An antibody Fv against a YraN family protein

The binder covered one face of a helix in a YraN family protein from Vampirovibrio, together with neighboring strands and a loop. This surface offered hydrophobic side chains, bordered by arginines and glutamines. Both the structures and the effects on binding described here came from computation, and none was measured.

Target sequence: MSQAGNQTGHRGEQIAQLFLRQKGFRIEALNWRWGKNGEIDLVVFHPEVKLLAFVEVKTRKSLAQGSPQEAVDQKKIHQILSLAEAYLSTHPVSADVSIRFDVIAIYFPGGAQPANITHIESAFTSNDA

Starting binder: VH: EVKLLESGPGLVAPSESLSITCTISGFSVEEYDVSWIRQPPGKGLEWLGVIDEKGKKSFNSLFKSRLSITRDNSKSQVFLEMDSLQTDDTAMYYCAKGIEYTLFDYWGQGTSVTVSS VL: EIVMTQSPKFMSTSIGDRVNITCKATQNVDFKLTWYQQKPGQSPQALIFLAFLRATGVPARFTGSGSGTDFTLTINNVKSEDLADYFCLQSVNERPTFGSGTKLEIK

Structure prediction before any mutation:
Amino acid sequence: MSQAGNQTGHRGEQIAQLFLRQKGFRIEALNWRWGKNGEIDLVVFHPEVKLLAFVEVKTRKSLAQGSPQEAVDQKKIHQILSLAEAYLSTHPVSADVSIRFDVIAIYFPGGAQPANITHIESAFTSNDA
Amino acid sequence: EVKLLESGPGLVAPSESLSITCTISGFSVEEYDVSWIRQPPGKGLEWLGVIDEKGKKSFNSLFKSRLSITRDNSKSQVFLEMDSLQTDDTAMYYCAKGIEYTLFDYWGQGTSVTVSS
Amino acid sequence: EIVMTQSPKFMSTSIGDRVNITCKATQNVDFKLTWYQQKPGQSPQALIFLAFLRATGVPARFTGSGSGTDFTLTINNVKSEDLADYFCLQSVNERPTFGSGTKLEIK
């Protein structure tokens, strides 16, 4: 098995995928990369509401403040927006499809402490860059 | 709205074959797994097998030699066939929507099958 | 084959009580455990998946915990509609197996 940090991130991505599929999303891309500019954790589409979402998955095993936390910082927001622009240029969507940027925050500590998941819809917009 | 509905023969004689149809609406059989589960009277649940979104099949090894699962994508139907029934095959038979074998989130109401002379 | 053993097999409880139902696996199933509720005369319904995540519409008084081989379903403030059979299911591999089941009766 991978190191503990890698296994926690892998579990977080699996949890996020199943959670989103339960909510009716289809997984369009997983760990989508554009050159050496980083990656988008999940790109998902909800066919009923015509929504394409770019999703950042945050997973923690140890809770510093007891909350799924942090807003995505400005540097990461800029990175995600740039990658999403590249994705859309190579995977065009029809004009009636809405675009959204979400965060899924997972606290998965193990042991006796409870795990939880928070889906932060519209965690940021293109105006936040 | 997701719905699954099982349709089967009700009564089957010993040594005969069983055929059950699962009719599906609200999701594509080419996007999600469909599993078959049974529940003998007053007992627990037994997973029988699955057909995944690509048409790949897996079966519980205890039943593998007697089971066949097929589907008709155009009719949104999945079929369970079981050979050589005995009285201990009497059960409620369910089809269920699955996600990567990890979750059966929607179940049919079940169809009762009695194996008796 | 991964065998899932539930405890207790039968439980009688009172409205307002806290109930724990356990499920133990013979092998590590990581976090890939689902709890199902089956009310009398009904098909099973998903209650908790991925060990801790409540299915849509499930009240907060149902919680799931554990990982690896030992899992617990907790029902806080038991209500009359909680009369049901409860089953765990592991799905870590391509042969899902159900637990033996727990029957919960309400006094």

Numbering runs sequentially along each chain. H: and L: mark the binder's heavy and light chains, and unprefixed residues belong to the target. Each variant was built on the best design so far, called the template, and compared with it.

In the starting model, the heavy chain met one end of the helix. H:I99 lay against L18, R21 and Q22, while H:E100 and H:E31 formed salt bridges with R21 and R26. The light chain extended along the helix to R11, which paired with L:D30, and reached across to A115, N116 and I117.

Variant H:I99->L + H:F104->I had a predicted affinity about equal to the template's. Leucine at H:99, in CDR-H3, kept R21 and Q22 but lost L18, while H:104 made no lasting contact in either form. A similarly sized aliphatic side chain seemed tolerable at H:99, but the starting design remained the template.

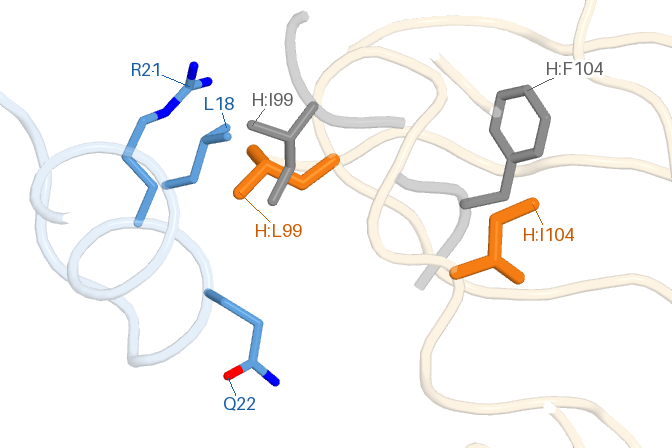
H:I99->L + H:F104->I near L18, R21 and Q22, with old side chains gray, new ones orange and target residues blue. Dashes in these pictures mark polar contacts in a single prediction; the description keeps to bonds found in a majority of the models.

If L:F31->R + L:L50->Y were made, binding would probably be severely compromised. L:F31, in CDR-L1, had rested on R11 and I15, and L:L50, in CDR-L2, on I15 and L18. The variant could not be placed reliably, so its contacts were unknown. Positive charge beside R11, or a larger ring against the helix, may have interfered.

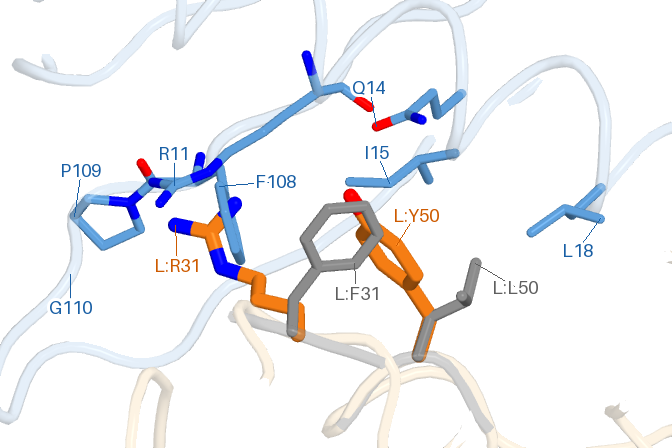
L:F31->R + L:L50->Y overlaid on the template pose near R11, I15 and L18.

For H:L103->P + L:F31->A, the predicted binding verdict was strongly unfavorable. H:L103 had leaned on Q22 from CDR-H3, and no dependable arrangement emerged for the variant. Alanine would cover little of R11 and I15, and proline could have bent the heavy-chain loop.

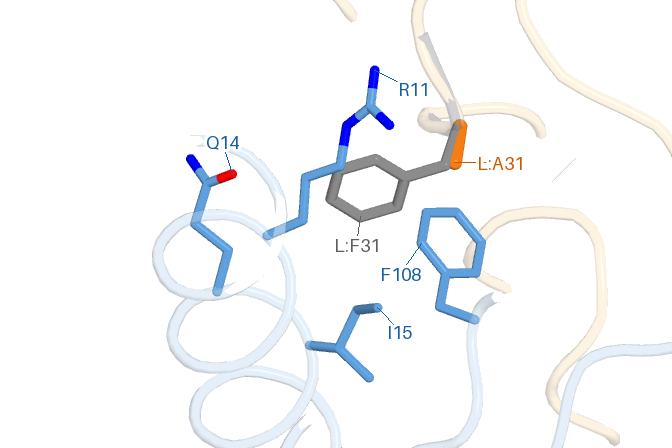
L:F31->A overlaid on the template pose near R11 and I15.

Between H:E31->D + H:I99->F + L:F52->L and the template, predicted binding heavily favored the template. H:E31, in CDR-H1, had supplied the R26 salt bridge and a backbone hydrogen bond to R21, while L:F52, in CDR-L2, had covered A115, N116 and I117. The new pose was uncertain. The shorter acid, the bulk at H:99 and the missing ring were all possible causes.

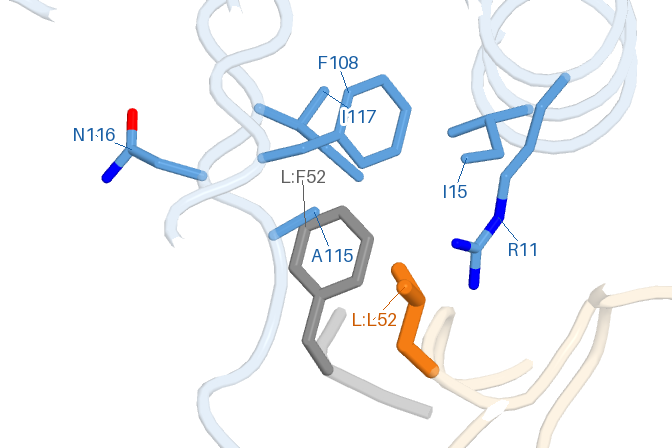
L:F52->L near A115, N116 and I117.

Variant H:E31->D + H:I99->E + H:D105->Y showed a large drop in predicted affinity and no trustworthy pose. H:D105, in CDR-H3, had only grazed Q22. Glutamate at H:99 might seem suited to R21, but it would also put charge against the nonpolar L18, one possible cost among three changes.

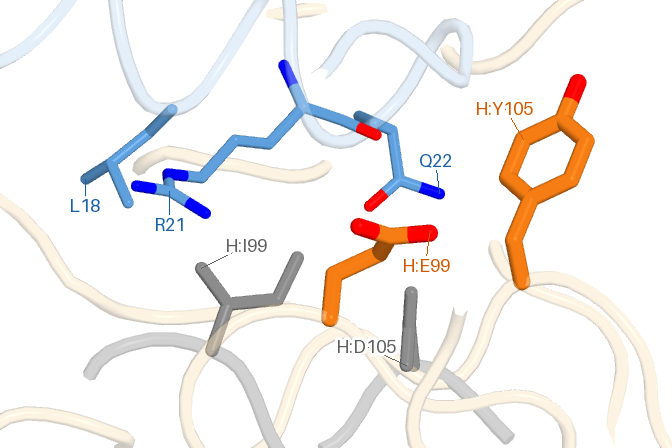
H:I99->E + H:D105->Y near L18, R21 and Q22.

With H:D105->S + L:F31->S + L:L53->P, binding would probably be much weaker. L:L53, in CDR-L2, had nestled against F19 and I117, and the variant found no clear placement. Serine at L:31 and proline at L:53 would both reduce hydrophobic cover, and proline might also distort the loop.

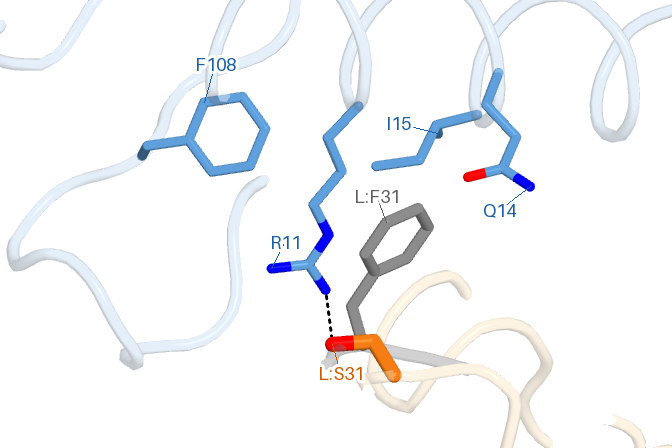
L:F31->S near R11 and I15.

The computed verdict on H:I99->G + L:L53->M was sharply unfavorable, with the complex poorly defined. Glycine removed the side chain that had spanned L18, R21 and Q22. Methionine remained hydrophobic, though its flexible chain may have fitted F19 and I117 less well.

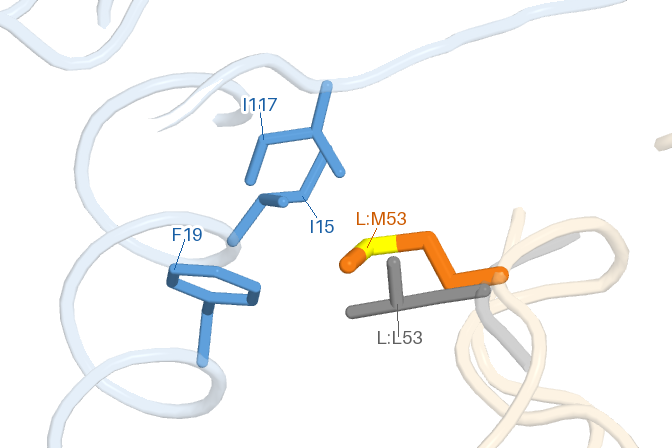
L:L53->M overlaid on the template pose near F19 and I117.

H:E31->A + H:I99->V + H:D105->Y trailed the template by a wide margin in predicted binding. Alanine could not pair with R26, valine shortened the reach toward the helix, and tyrosine added bulk near Q22. Without a credible pose, these effects could not be separated.

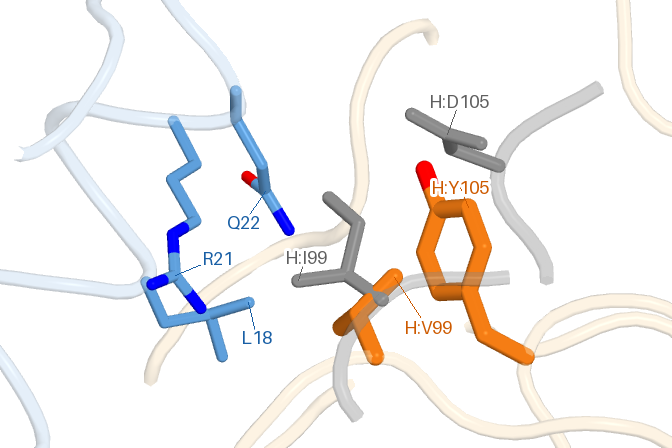
H:I99->V + H:D105->Y near L18, R21 and Q22.

Variant H:L103->V + L:F52->L had far lower predicted affinity and did not settle convincingly on the target. Both changes preserved hydrophobicity but shrank side chains, one facing Q22 and the other A115 to I117. Nonpolar character alone was apparently insufficient.

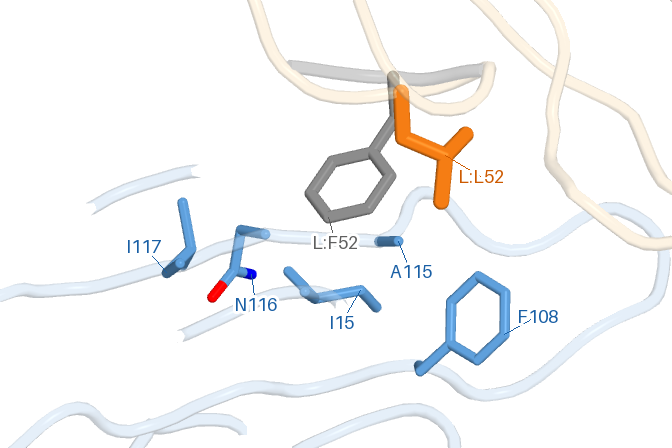
L:F52->L overlaid on the template pose near A115, N116 and I117.

If H:Y32->F + L:L53->Q were introduced, binding would be expected to suffer greatly. H:Y32, in CDR-H1, had only brushed R21 and F25, and lost just its hydroxyl. A polar amide facing F19 and I117 seemed the likelier difficulty, although the pose was too uncertain to confirm this.

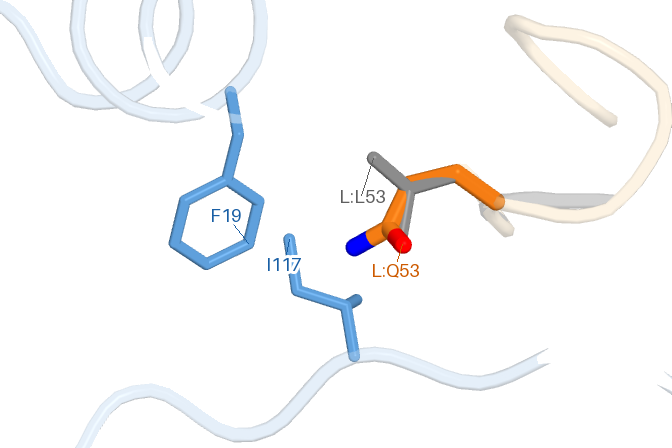
L:L53->Q overlaid on the template pose near F19 and I117.

For H:Y32->L + L:K32->R, the predicted verdict was unfavorable. Leucine lost the tyrosine's faint contacts, while arginine in CDR-L1 just reached Q14, where lysine had held no regular contact. H:E31 also lost its bonds to R21 and R26, suggesting that H:Y32 may have helped position its neighbor.

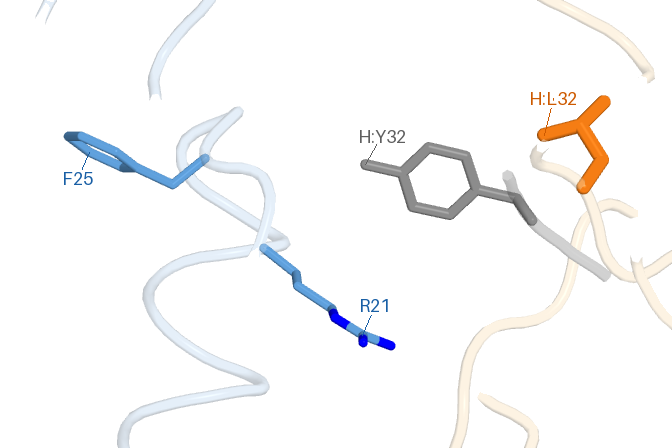
H:Y32->L near R21 and F25.

Comparing L:D30->P + L:F52->W with the template, predicted binding gave the template a large advantage. Proline removed the acid that had paired with R11, and tryptophan may have been too large beside A115 and I117. No reliable complex was available to distinguish these explanations.

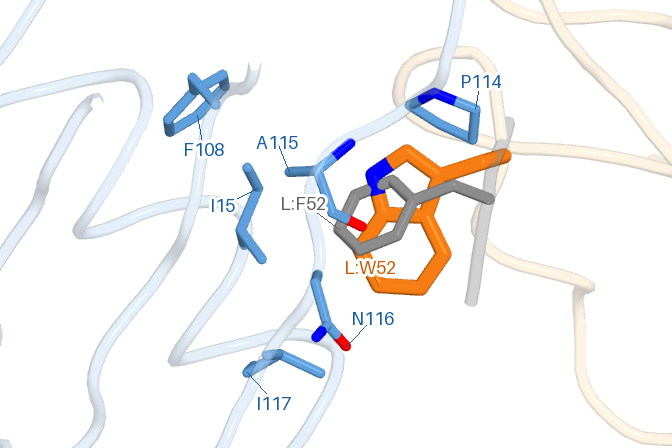
L:F52->W near A115, N116 and I117.

Variant L:F31->I + L:F52->Y increased predicted affinity and became the template. Isoleucine retained R11 and I15. The pose shifted, and tyrosine lay against I15, F108 and A115, leaving N116 and I117. L:D30 gained packing against R11, framework residue L:F49 against L18, and L:L50 against Q14. Meanwhile, H:E31 lost both its bonds and H:I99 slipped off Q22. Closer light-chain cover of the helix apparently outweighed those losses, though neither change could be credited alone.

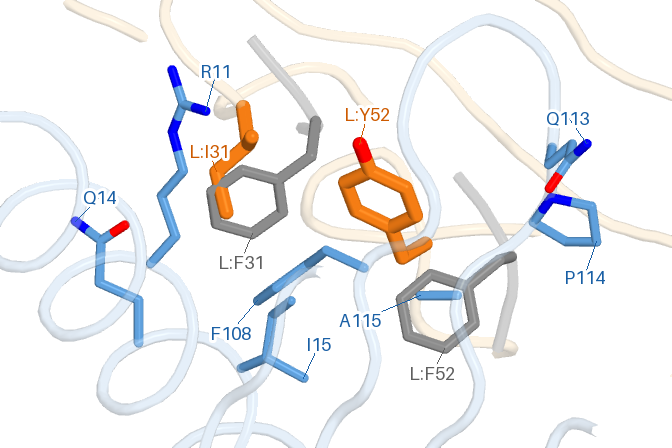
L:F31->I + L:F52->Y near R11, I15, F108 and A115.

If H:G98->A + L:V92->H were added, binding would probably improve, so this variant became the template. Neither position, in CDR-H3 and CDR-L3 respectively, had sustained contact with the target before or after, leaving the gain unexplained by contacts. Alanine might have steadied the backbone beside H:I99.

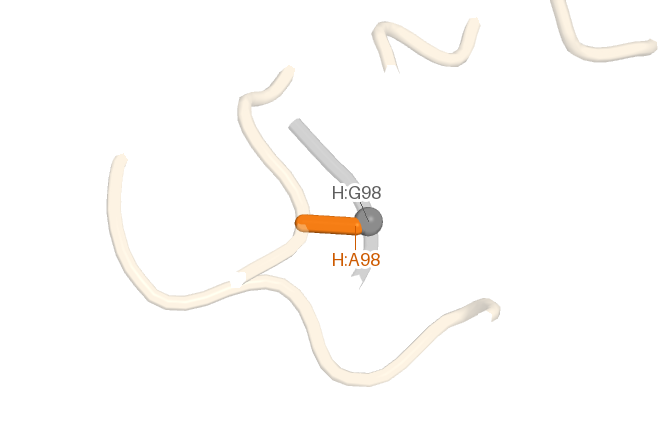
H:G98->A, with no target residue close enough to draw.

The computed verdict on L:I31->L + L:L53->F + L:A55->S was unfavorable. The pose moved, and L:31 traded I15 for F108. L:53 left L18 and F19 for I15, I106, F108 and A115, keeping I117. Serine turned a glancing contact with Q22 into a hydrogen bond, H:E31 regained R26, and H:L103 and L:F49 picked up Q22 and F19. However, H:I99 lost L18, L:L50 lost Q14 and L:Y52 lost I15. The new contacts seemingly did not repay the disturbed fit along the helix.

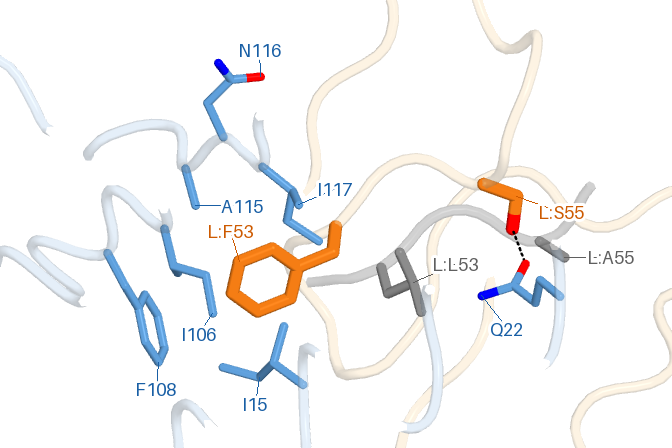
L:L53->F + L:A55->S near I15, Q22, F108 and I117.

Between H:I99->M + L:F49->W + L:T56->Y and the template, the predicted binding advantage lay with the template. H:I99, by then back on L18, R21 and Q22, gave way to a methionine touching only L18. Tryptophan kept L18 and replaced packing on Q22 with a hydrogen bond. L:56 retained its backbone hydrogen bond to Q22, which needs no particular side chain. Reduced cover of R21 and Q22 was a plausible cost.

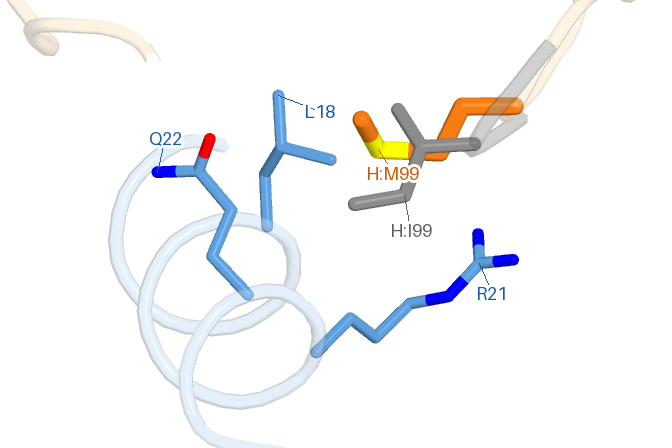
H:I99->M near L18, R21 and Q22.

Variant H:Y101->G + H:T102->P + L:N93->S raised predicted affinity and was kept. None of these CDR-H3 and CDR-L3 positions engaged the target consistently in either form, so contacts offered no explanation. Glycine and proline often suit turns and may have helped present H:I99 and H:E100.

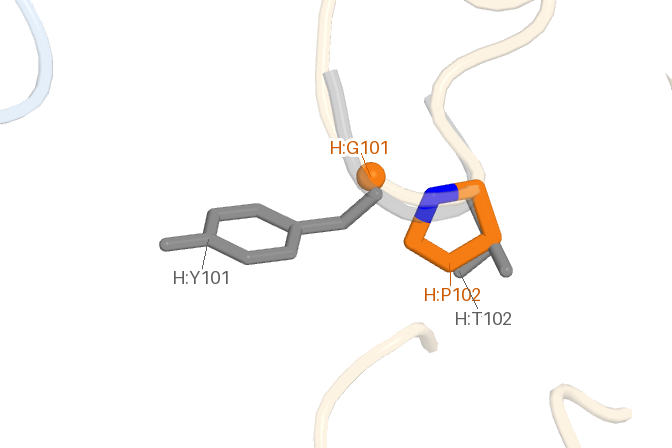
H:Y101->G + H:T102->P, with no target residue close enough to draw.

This variant was the best overall, with a confidently modelled interface and much better predicted binding than the start. It carried L:F31->I + L:F52->Y, H:G98->A + L:V92->H, and H:Y101->G + H:T102->P + L:N93->S.

Final binder: VH: EVKLLESGPGLVAPSESLSITCTISGFSVEEYDVSWIRQPPGKGLEWLGVIDEKGKKSFNSLFKSRLSITRDNSKSQVFLEMDSLQTDDTAMYYCAKAIEGPLFDYWGQGTSVTVSS VL: EIVMTQSPKFMSTSIGDRVNITCKATQNVDIKLTWYQQKPGQSPQALIFLAYLRATGVPARFTGSGSGTDFTLTINNVKSEDLADYFCLQSHSERPTFGSGTKLEIK

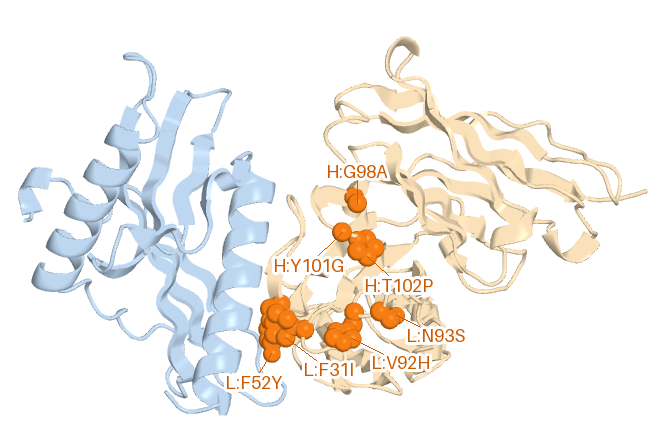
The final complex, with the target pale blue, the binder pale orange and changed side chains as orange spheres.

The predictions favored close hydrophobic cover of the target helix. L:I31 lay on R11 and I15, L:L50 on Q14, I15 and L18, L:L53 on L18 and F19, L:F49 on L18 and Q22, and H:I99 on L18, R21 and Q22. A single aromatic ring, L:Y52, linked I15 to F108 and A115. Acids at L:D30 and H:E100 paired with R11 and R21, whereas the R26 salt bridge was dispensable. The backbones of L:R54 and L:T56 hydrogen-bonded to Q22, and the small polar framework residues L:T63 and L:S65 met the loop from A112 to P114.

Since changes always came in groups, the cautions for individual positions remained inferences. The predictions favored isoleucine at L:31 over small or charged residues, isoleucine or leucine at H:99, tyrosine or phenylalanine at L:52 over leucine or tryptophan, and retaining leucine at L:50 and L:53. They also favored exploring loop positions outside the contact surface, while avoiding proline at contacting positions and any loss of the acid facing R11.